# Exploring a nanobody's interface with a PemK/MazF toxin

The starting design is a 114-residue nanobody that sets all three CDR loops against a bacterial PemK/MazF family toxin from a type II toxin-antitoxin system. Every structure and binding outcome here is a computer prediction, with nothing measured.

Target: MGNPKPVRSEVWLIDFGIAAKVRPALVVSEPYGDEDRALIGVIPHTTSIRGSQYEIQIDLPFLKRKGAFLLQGFVTVPPPYFVKKLGMLSESQMKLIENGLKDWLRL

Starting nanobody: DVQLQESGGGLVQAGGSLRLSCAASGSTFNDLVVGWWRQAPGKEREFVARINGGGLTILADSVKGRFTISIDSAENTLALQMNRLKPEDTAVYYCFAQDWDEYWGQGTQVTVSS

Predicted starting complex, target first:
């Protein structure tokens, strides 16, 4: 069993269960504390580009395939879903994600 | 890059048990989602069980309570313990592993006779 302590801005390979595919996803939530639910907010990566304004394309050397972080795919997952850390986004790359989320959610 | 080799298949009477094993080269099972699919004659390949290094374990409803899936991290092997086998469990069983890519073994035959 691994040590799944994902941190905001990390990209992990995530097992979304049999109904969903195993794919990279970006951690966007803050660490939870003892009184919180053990749930981590993530934005999945997709290679199925449609041209949506909610597809944020970022070239990352640790990803084998080009694609986008699909903001509309936001989901929370518990720690056992995290398989392997792949890398991290820079601060400027995280800003693109954050601005997209703000636009999508009117924040 | 990842290569998978199954073993442990064979002929068994209904009610009996078998233990399938899968060995990997090119990666550790703890870094993958790993499991078993099966294909009976004339049917499509169907999901049996999967496990990942984070502890997430999923079994198909048809095998819950009878099959157990596990990773032996020291030996880097995946196992499927199959108990109370039924004739409908007869199939070729494929070891399966996934990171962003999918990897498949060659399959091992399990035959359950009445």
């Amino acid at each position: 069993m691994g040590n799944p302590k994902p941190v905001r801005s990390e990209v992990w390979l995530i097992d979304f269960g049999i109904a969903a595919k195993v794919r990279p996803a970006l951690v966007v939530s803050e660490p939870y504390g003892d009184e919180d639910r053990a749930l981590i907010g993530v934005i999945p990566h997709t290679t199925s580009i449609r041209g949506s304004q909610y597809e944020i394309q970022i070239d990352l050397p640790f990803l084998k395939r080009k694609g986008a972080f699909l903001l509309q795919g936001f989901v929370t997952v518990p720690p056992p879903y995290f398989v392997k850390k792949l890398g991290m986004l820079s601060e400027s790359q995280m800003k693109l994600i954050e601005n997209g989320l703000k636009d999508w959610l009117r924040l | 890059d990842v290569q998978l080799q199954e073993s442990g298949g064979g002929l068994v009477q209904a009610g009996g048990s078998l233990r399938l094993s899968c060995a990997a080269s090119g990666s550790t099972f703890n870094d993958l989602v790993v499991g078993w699919w099966r294909q009976a004659p004339g049917k499509e390949r169907e999901f049996v069980a999967r496990i990942n290094g984070g502890g997430l374990t999923i079994l198909a409803d048809s095998v819950k309570g009878r099959f157990t899936i596990s990773i032996d991290s020291a030996e880097n092997t995946l196992a499927l313990q199959m108990n109370r086998l039924k004739p409908e469990d007869t199939a070729v069983y494929y070891c399966f592993a996934q990171d962003w890519d999918e990897y498949w073994g060659q399959g091992t035959q399990v035959t359950v006779s009445s």

Numbering is sequential along each chain and follows no antibody scheme. From CDR2, Arg50 forms a salt bridge with the target's Asp15, which also takes a hydrogen bond from the binder's Asn52. Val33 in CDR1 rests against target Asp15 and Val22. In CDR3, Trp100 lies along the target's Leu63–Arg65 loop, while Asp101 pairs with that loop's Lys64 and Arg65. Each design is compared with its parent, the best design so far.

## 1. Gln98His + Trp100Phe

What does Gln98His + Trp100Phe do to predicted affinity? It lowers it. In the parent, Gln98 touches target Val22, and Trp100 spans target Pro24, His45 and Leu63–Arg65. The variant cannot be placed reliably, so its contacts are unknown and neither substitution can be singled out.

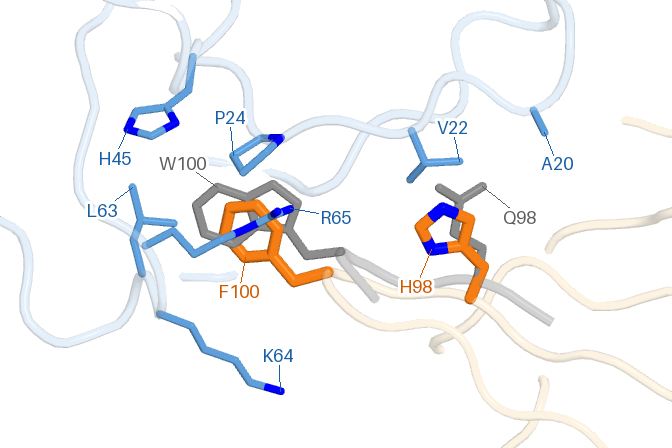
Gln98His + Trp100Phe near target Val22, Pro24 and Leu63–Arg65, with old side chains gray, new ones orange and target residues blue. Dashes in these pictures mark polar contacts in a single prediction; the description keeps to bonds found in a majority of the models.

## 2. Thr28Ser

Can we make Thr28Ser without losing binding? Yes, predicted binding holds steady. Neither side chain keeps a lasting contact with the target from this CDR1 position, and the parent stays.

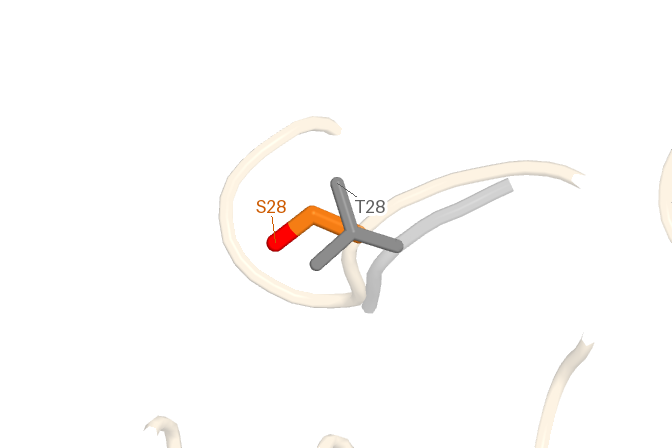
Thr28Ser, with no target residue close enough to show.

## 3. Gln98Ser

Is Gln98Ser predicted to improve on the parent? Yes, and it is carried forward. Serine still touches target Val22, and the binder's Trp100 now also reaches target Arg23. A shorter polar side chain may let CDR3 settle more comfortably.

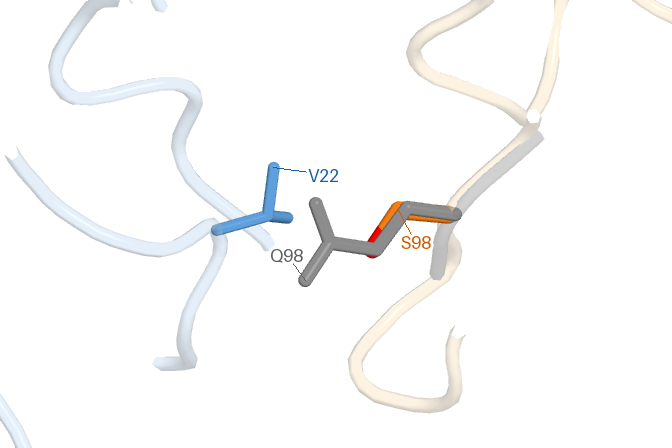
Gln98Ser beside target Val22.

## 4. Leu32Gly + Ser98Ala

Is Leu32Gly + Ser98Ala favorable for binding? No, it is predicted to be unfavorable. Position 32 only grazes target Val83 either way, while alanine at 98 loosens the contact with target Val22. That loss could be responsible, as could glycine making CDR1 too flexible.

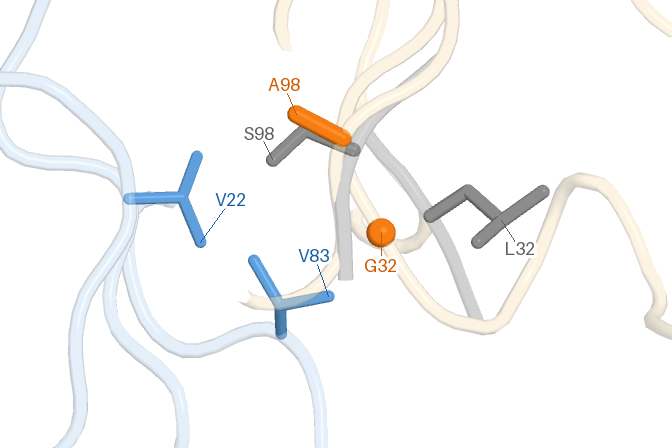
Leu32Gly + Ser98Ala with target Val22 and Val83.

## 5. Asp101Thr

How does Asp101Thr affect affinity? The prediction shows no meaningful change. Threonine gives up the salt bridges to target Lys64 and Arg65 and merely brushes the latter, suggesting these charge pairs add little net benefit. The parent keeps Asp101.

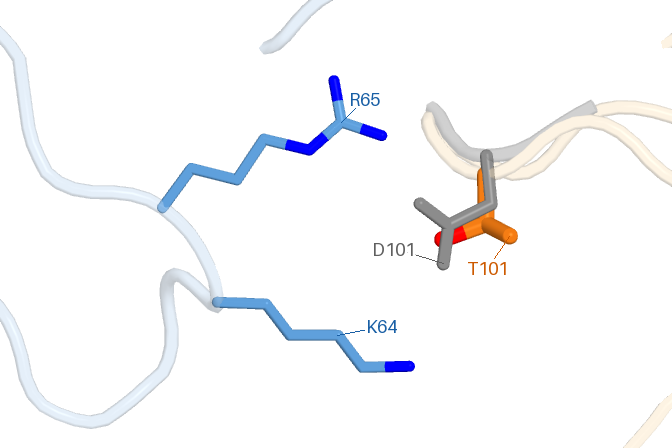
Asp101Thr beside target Lys64 and Arg65.

## 6. Phe29Leu + Trp100Glu

Can we make Phe29Leu + Trp100Glu without losing binding? Yes, binding is expected to improve, and both substitutions join the parent. Glutamate sheds tryptophan's contacts with target Arg23 and His45, but stays against Pro24 and Leu63 and hydrogen-bonds to the Lys64 backbone. The binder's Asp99 now meets target Leu13, and its Tyr103 hydrogen-bonds to target Lys64.

A flexible polar side chain plausibly suits this loop. Position 29 has no steady contact before or after, though an indirect contribution cannot be excluded.

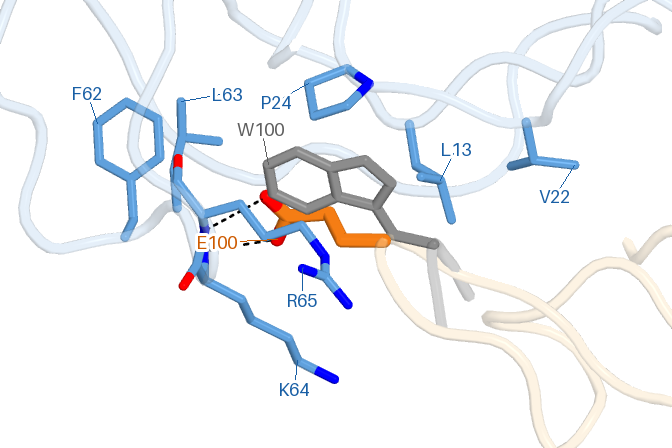
Trp100Glu among target Pro24, Leu63, Lys64 and Arg65.

## 7. Leu32Met

Is Leu32Met a predicted improvement? No, it is roughly equal, so leucine stays. Both hydrophobic side chains only skim target Val83. The contact between binder Asp99 and target Leu13 disappears at no evident cost.

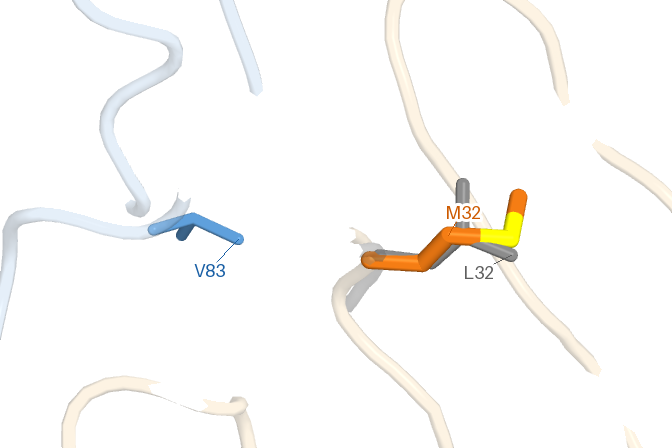
Leu32Met near target Val83.

## 8. Val33Arg + Ile58Arg

Is Val33Arg + Ile58Arg a favorable change? No, the prediction is strongly unfavorable. Arg33 keeps valine's contacts with target Asp15 and Val22, adding a salt bridge to Asp15 and hydrogen bonds to the Gly17 and Ala20 backbones. Position 58 shifts from target Gly17 to Ile18.

These contacts do not explain the drop. Perhaps crowding more positive charge around the binder's Arg50 costs more than the new bonds repay.

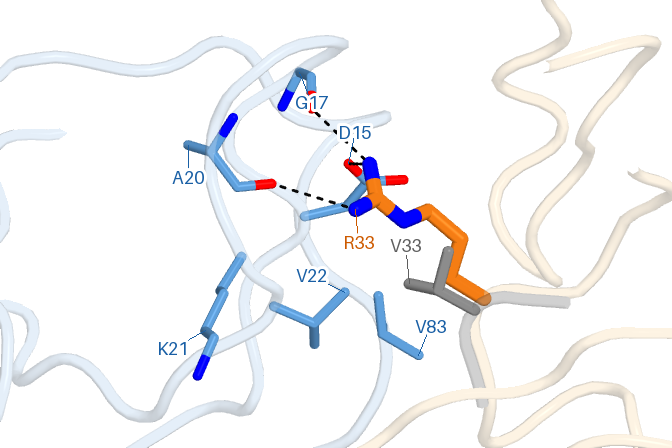
Val33Arg with target Asp15, Gly17, Ala20 and Val22.

## 9. Ser98Phe + Asp99Glu

What does Ser98Phe + Asp99Glu do to modelled affinity? It lowers it sharply. Phenylalanine presses on target Val22, which serine only brushes in this parent, while position 99 leaves target Leu13 and Lys64 to pair with Lys84. The binder's Asp31 loses its own salt bridge to that lysine, and its Glu100 loses contacts with target Pro24 and Arg65. The added bulk may push CDR3 out of place.

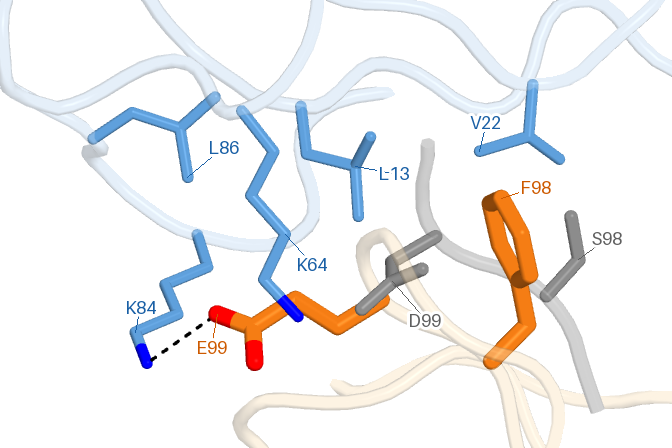
Ser98Phe + Asp99Glu among target Leu13, Val22, Lys64 and Lys84.

## 10. Asp99Tyr

Can we introduce Asp99Tyr and keep binding intact? No, predicted binding drops steeply. Aspartate lies against target Leu13 and forms a salt bridge with Lys64. The variant has no dependable binding position, but a large neutral ring cannot supply that charge pair and may not fit.

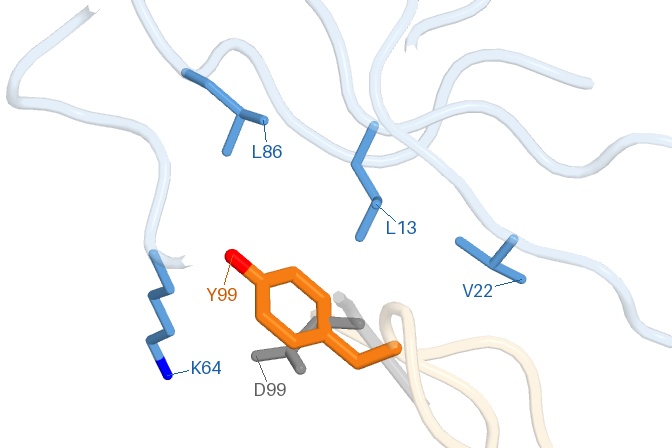
Asp99Tyr near target Leu13, Val22, Lys64 and Leu86.

## 11. Val33Tyr + Asp101Gln

Is Val33Tyr + Asp101Gln predicted to beat the parent? No, it is a large step backward, with no trustworthy complex to inspect. Position 101 tolerates losing its salt bridges in design 5, so suspicion falls on tyrosine crowding valine's place against target Asp15 and Val22. The pair cannot prove it.

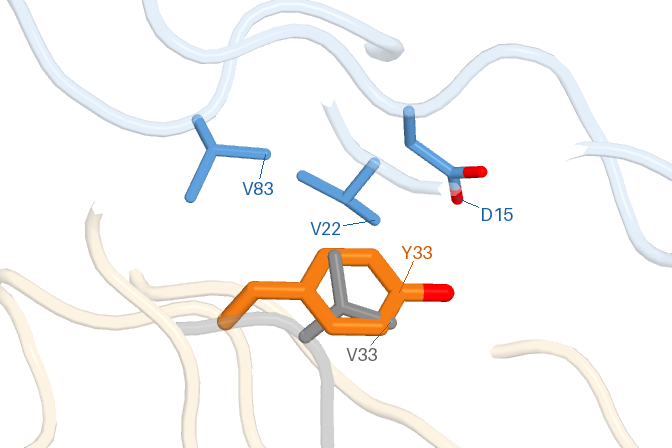
Val33Tyr near target Asp15, Val22 and Val83.

## 12. Arg50Asn

Does Arg50Asn favor binding? No, it is computed to be unfavorable. Arginine forms a salt bridge with target Asp15 and hydrogen-bonds to the Gly17 backbone. Asparagine, shorter and neutral, makes no lasting contact, and a new touch between binder Ser98 and target Val22 apparently fails to compensate.

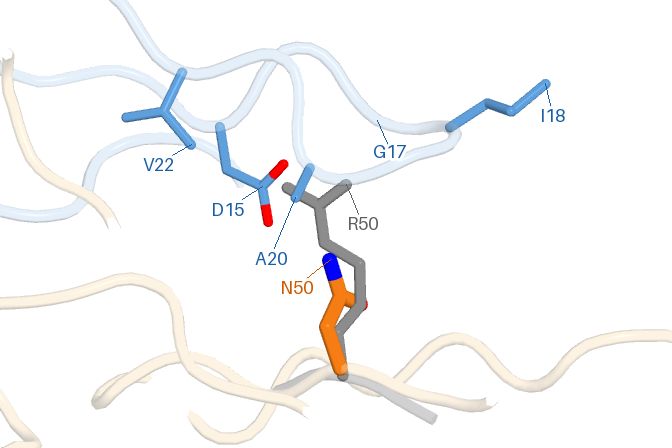
Arg50Asn with target Asp15, Gly17 and Ile18.

## 13. Arg50Gly

What happens to predicted affinity with Arg50Gly? It falls a long way. Arginine's bonds again vanish, as do binder Leu56's contact with target Asp15 and binder Glu100's backbone hydrogen bond to target Arg65. Removing the side chain entirely may also leave CDR2 less well supported than asparagine does.

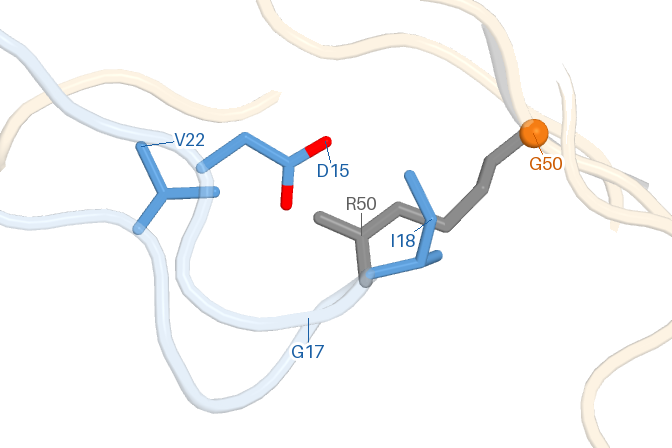
Arg50Gly with target Asp15, Gly17 and Ile18.

## 14. Glu100Gln

Can we make Glu100Gln at no cost to binding? Yes, it is expected to hold steady. Glutamine keeps glutamate's contacts and adds a hydrogen bond to the target's Phe62 backbone, while binder Asp99 and Tyr103 let go of target Leu13 and Lys64, respectively. Negative charge seems dispensable here, though the parent retains Glu100.

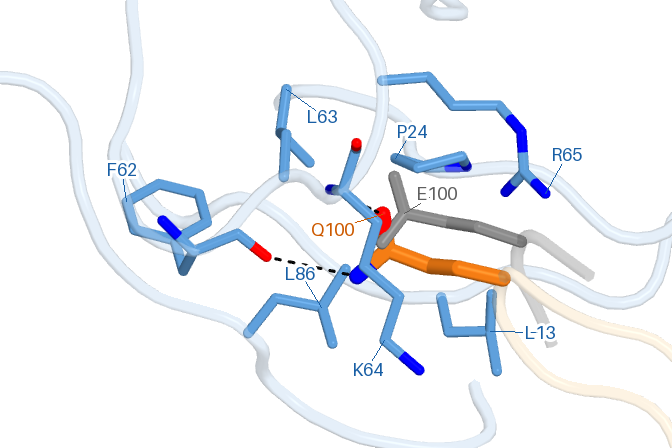
Glu100Gln beside target Pro24 and Phe62–Arg65.

## 15. Asn52Arg

Is Asn52Arg a predicted advance on the parent? No, it is a major setback. Arginine replaces the hydrogen bond to target Asp15 with a salt bridge and reaches target Tyr81. However, binder Leu56 loses both those residues, and binder Glu100 loses its backbone bond to target Arg65. The long side chain seems to displace its neighbors.

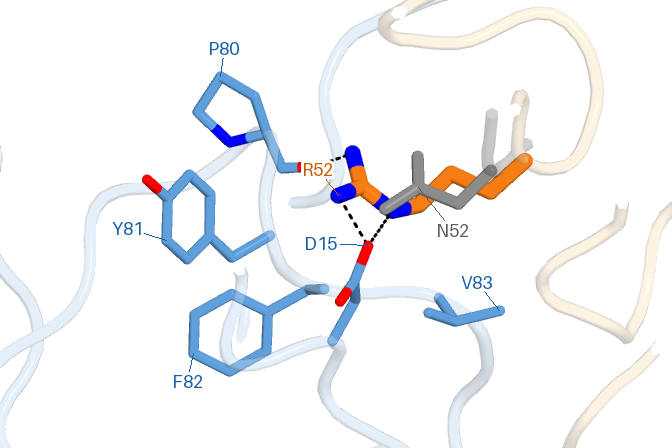
Asn52Arg among target Asp15, Pro80, Tyr81 and Val83.

## 16. Asn52Thr

Is Asn52Thr favorable for binding? Yes, it is predicted to help, and it is kept. Threonine preserves the hydrogen bond to target Asp15 and trades contact with Val83 for packing against Asp15 and Tyr81. Binder Gly53 gains a backbone hydrogen bond with target Pro80, binder Leu56 moves from Asp15 onto that proline, and framework Trp37 meets target Ile18.

The compact, branched side chain may seat CDR2 more snugly, outweighing the loss of binder Glu100's backbone bond to target Arg65.

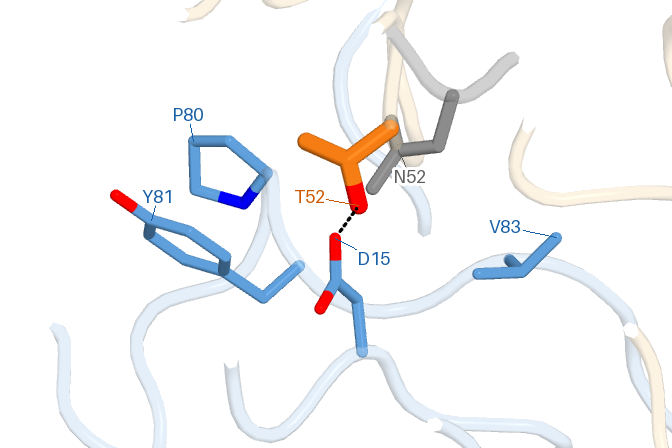
Asn52Thr among target Asp15, Pro80, Tyr81 and Val83.

## What this target wants

The best design carries Phe29Leu + Asn52Thr + Gln98Ser + Trp100Glu. It has a confidently modelled interface and is predicted to bind far better than the start.

Final nanobody: DVQLQESGGGLVQAGGSLRLSCAASGSTLNDLVVGWWRQAPGKEREFVARITGGGLTILADSVKGRFTISIDSAENTLALQMNRLKPEDTAVYYCFASDEDEYWGQGTQVTVSS

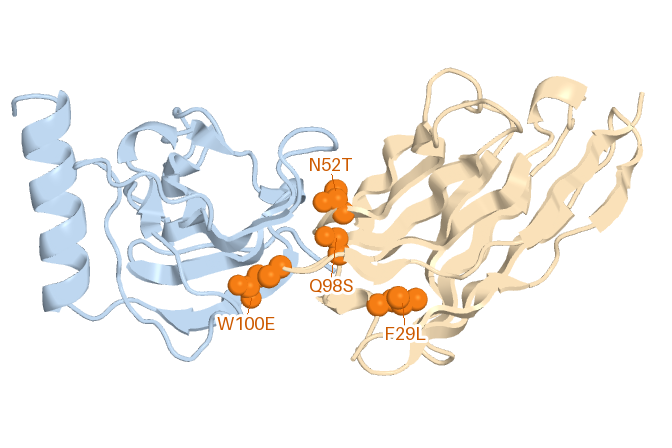
The final complex, with the target pale blue, the binder pale orange and side chains that differ from the start as orange spheres.

The predictions favor a binder that holds target Asp15 with a salt bridge from Arg50 and a hydrogen bond from compact Thr52. Hydrophobic packing surrounds them: binder Val33 on target Val22, binder Trp37 and Phe47 on target Ile18, and binder Leu56 on target Pro80 and Tyr81.

In CDR3, they favor a small polar serine at 98, aspartate at 99 facing target Lys64, and glutamate or glutamine at 100 to hydrogen-bond with the target's backbone. Binder positions 28 and 32 accept conservative substitutions, and 101 can do without its charge.

They disfavor shortening Arg50, and every design placing a bulky side chain at 33, 52, 98 or 99 fares worse, although those at 33 and 98 appear only in paired substitutions. Even a new salt bridge to target Asp15 does not rescue such a design.